# Shaping a nanobody against a DUF2384 protein

A tryptophan sits in one helix of our target, a DUF2384 domain-containing protein from Hyphomicrobiales. It belongs to a site formed from helices and loops, with a mixture of aromatic, aliphatic and polar side chains. All structures and binding effects described here are inferred by computation, and none has been measured.

Target sequence: MTPDQIAALNRAISKLFNRWQVDDELGSRILALDAERYRTWRLGELNCPDDDLRLRLSLLLGIHVQLCTFFSKPERGYAWMAKPNDVFGESPLSMLSSGDLNVLVRLQAYLAAETQAPF

Starting nanobody (VHH): QVQLQESGGGLVQAGGSLRLSCAASGHTSSPFVMGWFRQAPGKEREFVGAIRWVLGVASYADSVKDRFTISRDNAKNTVYLEMNNLKPEDTAVYYCAATYRPVRRVSSESEFDYWGQGTQVTVSS

Folding the sequences together gives this model.
Amino acid sequence: MTPDQIAALNRAISKLFNRWQVDDELGSRILALDAERYRTWRLGELNCPDDDLRLRLSLLLGIHVQLCTFFSKPERGYAWMAKPNDVFGESPLSMLSSGDLNVLVRLQAYLAAETQAPF
Amino acid sequence: QVQLQESGGGLVQAGGSLRLSCAASGHTSSPFVMGWFRQAPGKEREFVGAIRWVLGVASYADSVKDRFTISRDNAKNTVYLEMNNLKPEDTAVYYCAATYRPVRRVSSESEFDYWGQGTQVTVSS
Repeated sequence: MTPDQIAALNRAISKLFNRWQVDDELGSRILALDAERYRTWRLGELNCPDDDLRLRLSLLLGIHVQLCTFFSKPERGYAWMAKPNDVFGESPLSMLSSGDLNVLVRLQAYLAAETQAPF
Repeated sequence: QVQLQESGGGLVQAGGSLRLSCAASGHTSSPFVMGWFRQAPGKEREFVGAIRWVLGVASYADSVKDRFTISRDNAKNTVYLEMNNLKPEDTAVYYCAATYRPVRRVSSESEFDYWGQGTQVTVSS
């Protein structure tokens, strides 16, 4: 990824966290960043994200894109992320709060499987 | 082997309500979709509604929209059909259906691999 592409990805996920109403504590856990690095990232000043952070950001964008496939109004996808889900026993956002990259990978994979566009 | 067991059918007067249940067993994972179809005497089986399991989003045939509600209980592997404001034309055998693979179209009968034996719903005028 180019520096411009990394910066665009950072901005996109930062805006998505606003739409998902993700506070700083939750956001830092989702991205596996300590509080100082998370604040730097939110300010657009974390210019060299490592491979783990880039992967997390890309998976979050993928989740959003898949939800936009299911819901014609993006607000329904935002609500789905925050709403307790009987399958998970908690909201998707709460599930991601573990900071476990595998949880993020599995959620994106579940949504990809649910598209019903295997053609 | 996957088995689907419907329950809750019966006789009800027009304007009444009835709740059907369908419990799924015999699969190691949750379904991708569970749904309801119905067949009135002398007619082809038709789509009633279905729920996408993980999303928790239901779709309905136009004829039952706003009167019928589908929900699920993940712990029990059970789908429900809550039928309100029932009409004589809702009289049919109601079949539960399930698929454990991704599907494009939840209203298509061919997308469902497993079927229950059906439960009779009779709405008297």

Numbering runs sequentially along each chain, without an antibody scheme. The tryptophan is target Trp80, which meets the nanobody's CDR2 loop. Every mutation is in the binder and is made on the incumbent, the best design so far.

## 1. Val54Ala, Leu55Tyr and Arg104Leu

In CDR2, Val54 touches target Phe88 and has a backbone hydrogen bond to Asn85, while Leu55 rests against target Phe70 and Trp80. In CDR3, Arg104 meets target Ala117.

Computed binding goes down sharply. No reliable pose emerges, and the loss cannot be assigned to any one mutation.

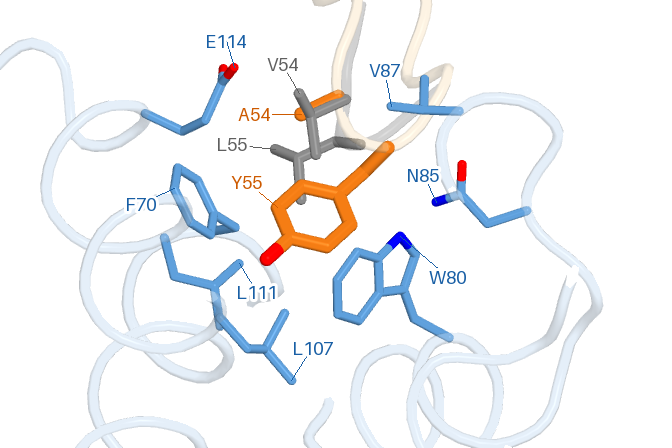
Leu55Tyr and Val54Ala overlaid on the earlier pose near target Phe70, Trp80 and Asn85, with old side chains gray, new ones orange and target residues blue. Dashes in these pictures mark polar contacts in a single prediction; the description keeps to bonds found in a majority of the models.

## 2. Phe32Asn

Phe32, in CDR1, lies against target Ala113. The asparagine design comes out ahead in the prediction and becomes the incumbent.

Asn32 hydrogen-bonds to target Glu114, and Leu55 gains contact with target Tyr110. A hydrogen-bond donor probably suits the nearby carboxylate better than a phenyl ring does.

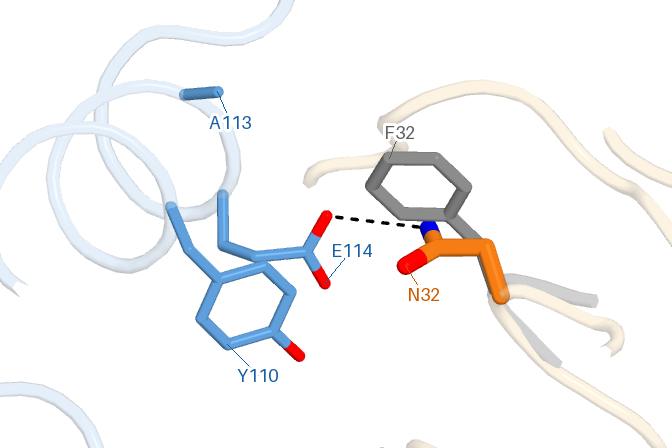
Phe32Asn beside target Tyr110, Ala113 and Glu114.

## 3. Asn32Arg and Val103Ala

Asn32 bonds to target Glu114, while Val103 in CDR3 only grazes target Glu114 and Ala117. Computed binding goes up, and both mutations carry forward.

Arg32 forms a salt bridge with target Glu114 and lies against Tyr110, hydrogen-bonding to it as well. Framework Arg72 gains a salt bridge with target Asp86, while Ala103 stays marginal. Arginine's charge and reach are a plausible explanation, although this design does not separate the two mutations.

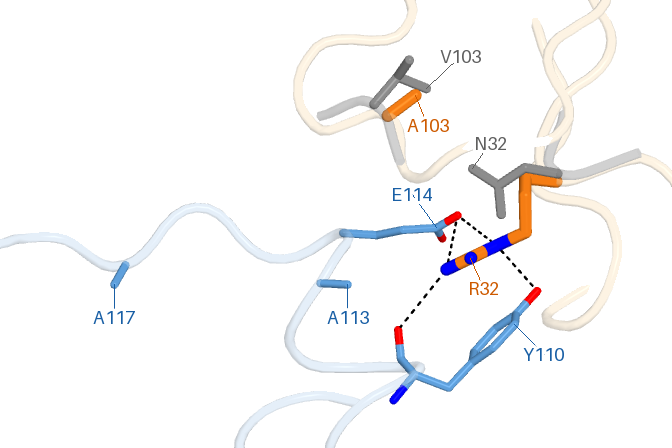
Asn32Arg and Val103Ala with target Tyr110, Ala113, Glu114 and Ala117.

## 4. Ser108Gly

Ser108, in CDR3, has no lasting contact with the target. The prediction is essentially unchanged, so the incumbent stays. Glycine makes no lasting contact either, which suggests that this side chain contributes little.

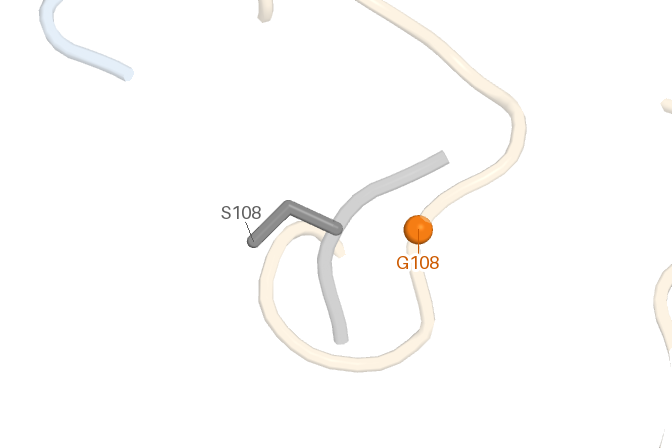
Ser108Gly, with no target residue near enough to draw.

## 5. Arg32Leu, Leu55Phe and Ala103Pro

Arg32 engages target Tyr110 and Glu114, and Ala103 brushes that same glutamate. Leu55 sits among target Phe70, Phe71, Trp80 and Leu111. This design is expected to be a weaker binder.

The pose shifts. Phe55 keeps the hydrophobic partners and Pro103 meets target Ala113, but Leu32 cannot form a salt bridge, and binder Arg52 also loses its bridge to target Glu114. The lost charge pairs may outweigh the new packing.

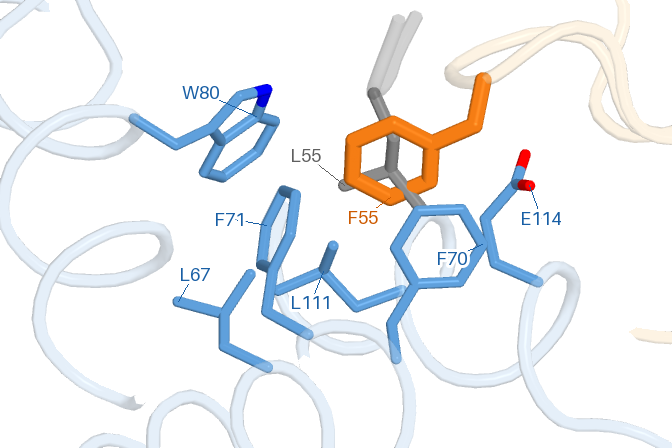
Leu55Phe among target Phe70, Phe71, Trp80 and Leu111.

## 6. Leu55Asp

Leu55 contacts the target's cluster of Phe70, Phe71, Trp80 and Leu111. With aspartate there, the design falls far behind in the prediction and has no dependable pose. The likely cost is stripping water from a carboxylate in nonpolar surroundings while also giving up leucine's packing.

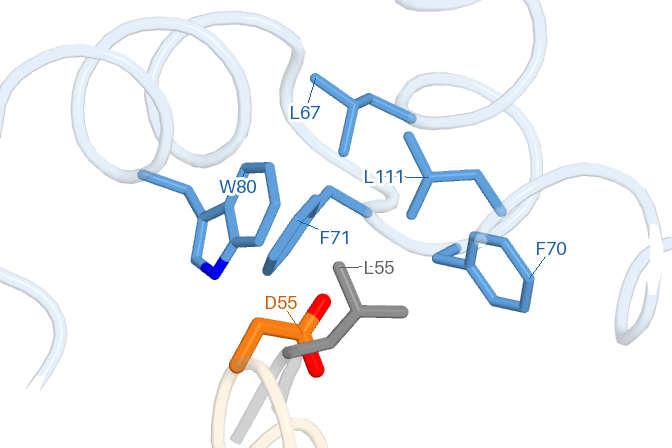
Leu55Asp overlaid on the earlier pose, near target Phe70, Phe71, Trp80 and Leu111.

## 7. Gly56Glu, Val57Ile and Glu111Asp

Val57, in CDR2, touches target Phe71. Neither its neighbor Gly56 nor Glu111 in CDR3 holds a steady contact. Computed binding goes up, making this triple mutant the incumbent.

Ile57 reaches both Phe70 and Phe71 of the target, and Val54 gains packing against target Trp80. Glu56 and Asp111 find no steady partners. Isoleucine's extra carbon may cover the aromatic patch better, though its effect is not isolated.

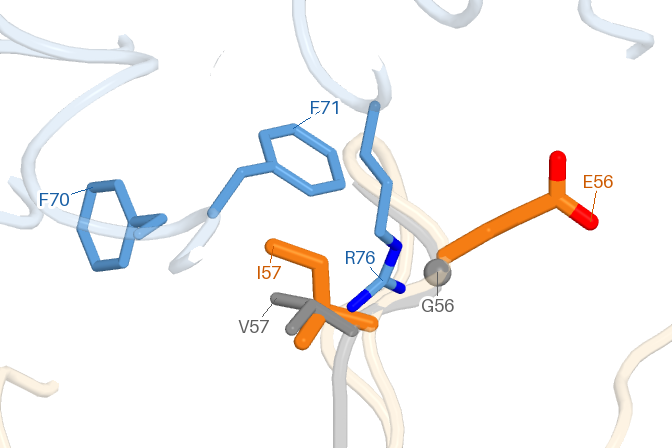
Val57Ile and Gly56Glu near target Phe70, Phe71 and Arg76.

## 8. Val54Gln

Val54 nestles among target Trp80, Val87, Phe88 and Tyr110, with backbone hydrogen bonds to Trp80 and Asn85. The glutamine design is expected to be a much weaker binder. It cannot be placed with confidence, perhaps because a longer, polar side chain fits poorly in this hydrophobic space.

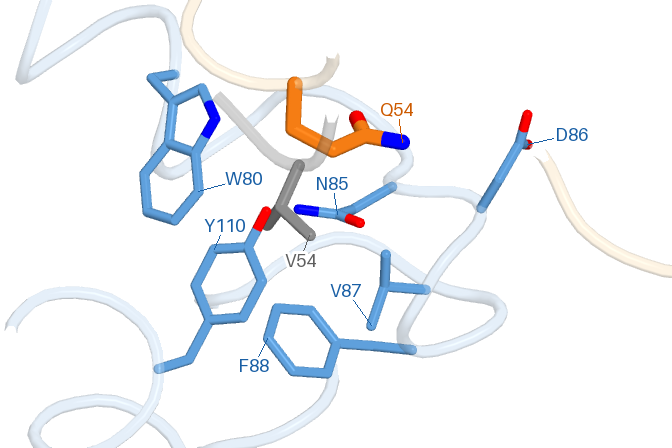
Val54Gln among target Trp80, Asn85, Val87, Phe88 and Tyr110.

## 9. Arg32Gln, Leu55Glu and Ile57Val

Arg32 pairs with target Glu114, Leu55 contacts target Phe70, Trp80 and Leu111, and Ile57 covers target Phe70 and Phe71. Computed binding drops steeply, leaving no trustworthy pose.

An acid at position 55 recalls design 6 and could be enough to explain the result, but the other two mutations may contribute.

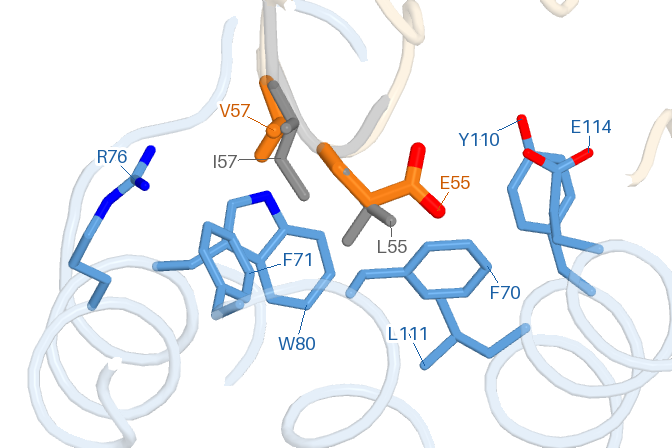
Leu55Glu and Ile57Val overlaid on the earlier pose, near target Phe70, Phe71 and Trp80.

## 10. Pro102Ile and Arg104Tyr

In CDR3, Pro102 rests on target Ala113. Arg104 hydrogen-bonds to the target backbone at Thr115 and Ala117 and lies against Ala117 and Phe119.

The pair comes out far behind in the prediction. Without a reliable pose, the contacts cannot tell us which mutation is responsible.

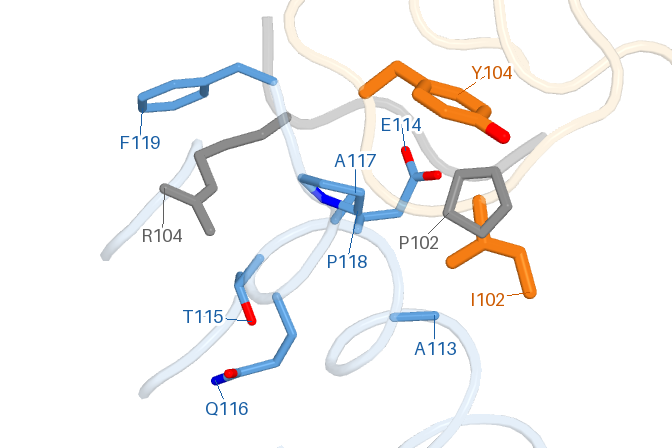
Arg104Tyr and Pro102Ile overlaid on the earlier pose, along target Ala113 to Phe119.

## 11. Leu55Phe and Pro102Gly

Leu55 touches target Phe70, Trp80 and Leu111, and Pro102 touches target Ala113. Computed binding holds about level, and the incumbent remains.

Phe55 adds target Leu67, Phe71 and Glu114 to its partners, whereas Gly102 only skims the surface, and backbone hydrogen bonds to target Asn85 and Asp86 disappear. Both mutations may be tolerated, or gains and losses may cancel.

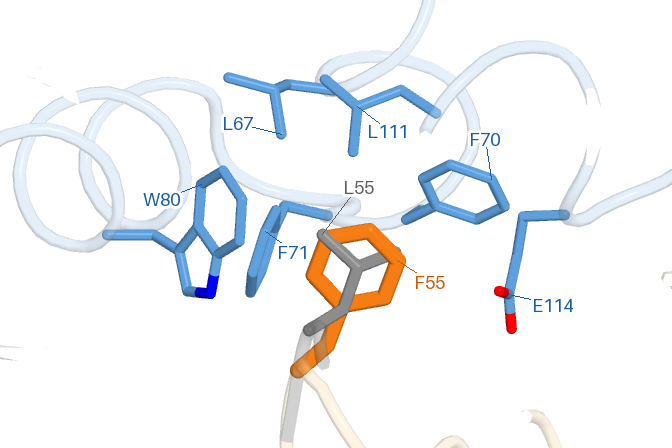
Leu55Phe with target Leu67, Phe70, Phe71, Trp80, Leu111 and Glu114.

## 12. Pro102Ile

Pro102, the partner of target Ala113, now changes alone. The design lands far behind in the prediction, with no convincing pose. This mutation is therefore sufficient for a loss like that in design 10. Since glycine is tolerated alongside Phe55, isoleucine's bulk seems a likelier cause than the loss of proline's rigidity.

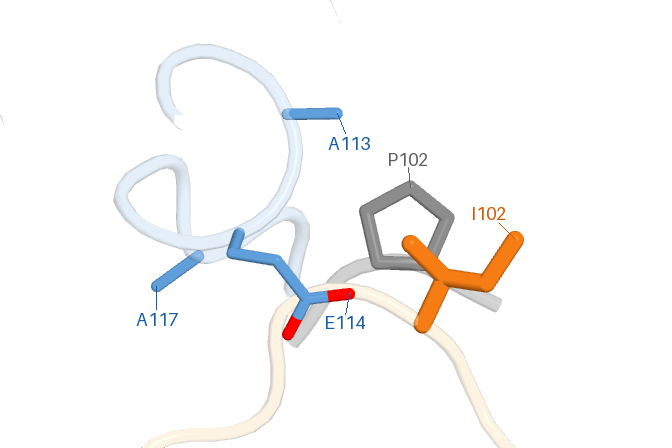
Pro102Ile beside target Ala113, Glu114 and Ala117.

## 13. Arg52Lys and Pro102Leu

Arg52, in CDR2, leans on target Phe70 and forms a salt bridge with Glu114, while Pro102 meets target Ala113. A much weaker binder is expected.

Lys52 keeps the bridge but leaves target Phe70, Leu102 hardly reaches target Ala113, and Val54 loses its hold on target Trp80. Bulk at position 102 may again disturb the fit, though the lysine could share the blame.

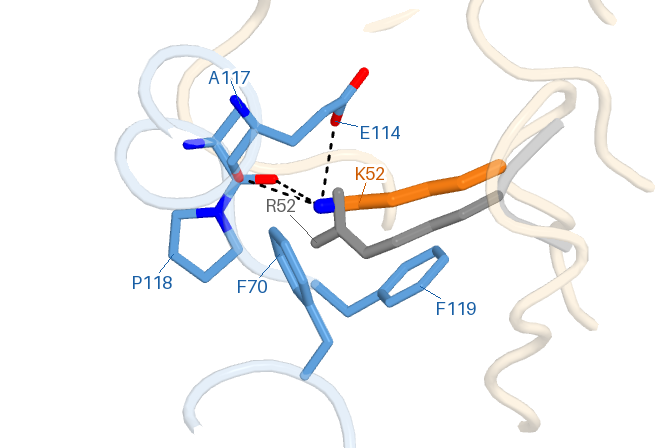
Arg52Lys near target Phe70, Glu114, Ala117 and Phe119.

## 14. Arg52Tyr, Leu55Ile and Pro102Leu

Arg52 links target Phe70 and Glu114, Leu55 occupies the hydrophobic cluster, and Pro102 sits on target Ala113. Computed binding goes far down.

In a shifted pose, Tyr52 and Ile55 retain hydrophobic contacts, but Leu102 has no steady partner. Target Glu114 loses its salt bridges to both binder positions 32 and 52, which probably adds to any cost of Leu102.

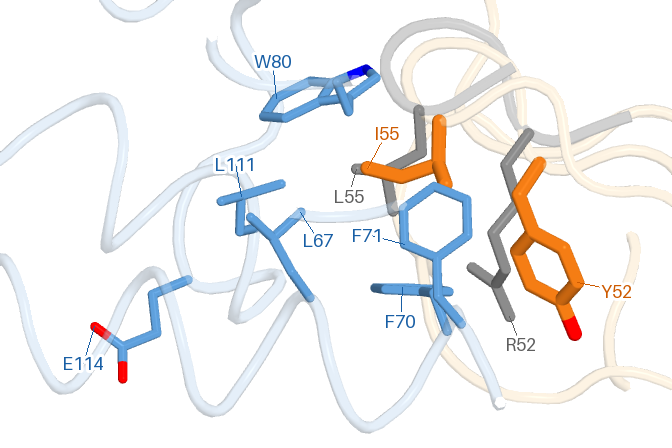
Leu55Ile and Arg52Tyr near target Phe70, Trp80, Leu111 and Glu114.

## 15. Arg32Lys and Arg104Leu

Arg32 contacts target Tyr110 and Glu114, and Arg104 bonds to the target backbone at Thr115 and Ala117. The prediction puts this design far behind.

Lys32 makes no lasting contact. Leu104 touches target Thr115, but its side chain cannot donate hydrogen bonds. Polar interactions vanish at both positions, and either loss could matter.

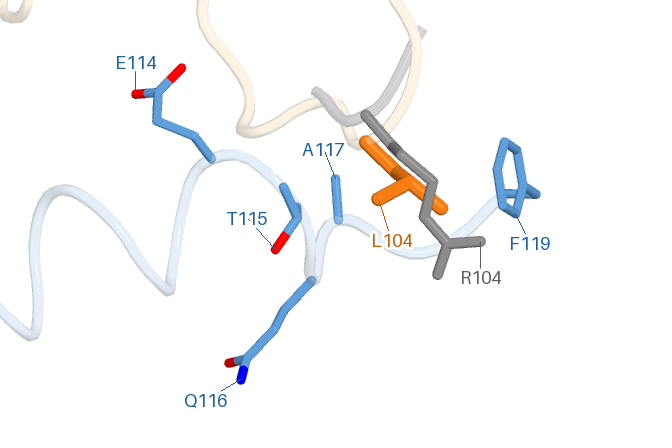
Arg104Leu beside target Thr115, Ala117 and Phe119.

## 16. Pro102Ser and Arg104Tyr

Pro102 lies on target Ala113, while Arg104 engages target Thr115, Ala117 and Phe119. Computed binding goes down by a wide margin.

Ser102 hydrogen-bonds to the backbone of target Ala113. Tyr104 lies along target Thr115, Gln116 and Ala117 without arginine's hydrogen bonds. The new contacts apparently fail to replace the old, although neither mutation is tested alone.

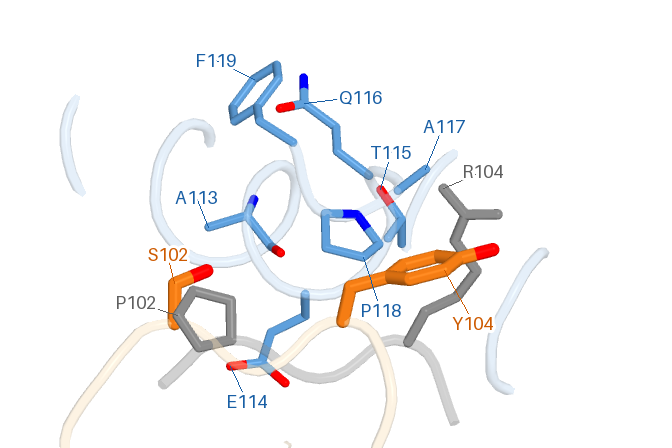
Arg104Tyr and Pro102Ser along target Ala113 to Phe119.

## 17. Arg32Lys

Arg32 rests against target Tyr110 and pairs with Glu114, and lysine preserves its charge. The design is expected to be a far weaker binder.

Lys32 only brushes target Ala113 and Glu114, and Val54 loses contact with target Trp80 and Val87. Positive charge alone appears insufficient, perhaps because lysine lacks arginine's flat guanidinium group, which can pack and donate several hydrogen bonds at once.

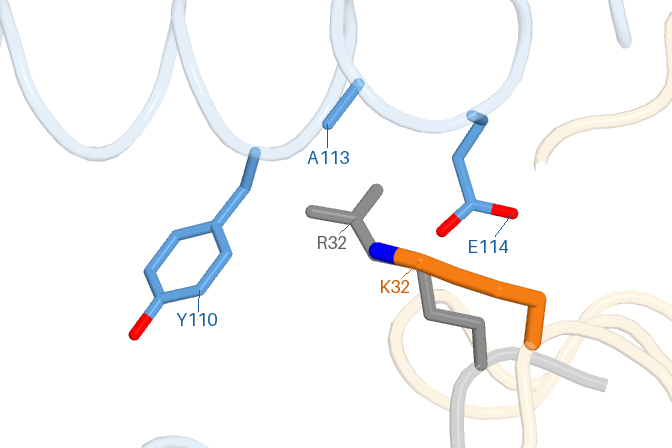
Arg32Lys beside target Tyr110, Ala113 and Glu114.

## What this target wants

The overall best is design 7, which carries Phe32Arg, Gly56Glu, Val57Ile, Val103Ala and Glu111Asp. It comes out far ahead of the starting nanobody in the prediction, and its interface is modelled with moderate confidence.

Final sequence: QVQLQESGGGLVQAGGSLRLSCAASGHTSSPRVMGWFRQAPGKEREFVGAIRWVLEIASYADSVKDRFTISRDNAKNTVYLEMNNLKPEDTAVYYCAATYRPARRVSSESDFDYWGQGTQVTVSS

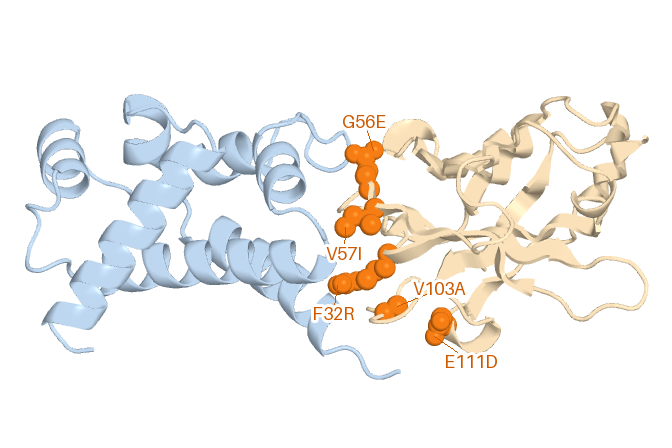
The final complex, with the target pale blue, the binder pale orange and side chains that differ from the start as orange spheres.

The predictions favor hydrophobic CDR2 side chains against the target's aromatic patch: compact Val54 near target Trp80 and Phe88, Leu55 against target Phe70, Trp80 and Leu111, and Ile57 across target Phe70 and Phe71. Phenylalanine at 55 appears acceptable when paired with Gly102.

Around this core they favor arginines. Arg32 and Arg52 share target Glu114, and Arg104 bonds to the target backbone at Thr115 and Ala117, although only position 32 is supported by a single mutation. Pro102 provides a compact contact with target Ala113, Arg105 meets target Phe119, and framework Arg72 and Asn74 hold the target loop around Asp86.

The predictions argue against acids at 55, glutamine at 54, bulky aliphatic residues at 102 and lysine at 32. Every design that replaces Arg52 or Arg104 also falls far behind in computed binding, always with other mutations present, so keeping both is the cautious choice.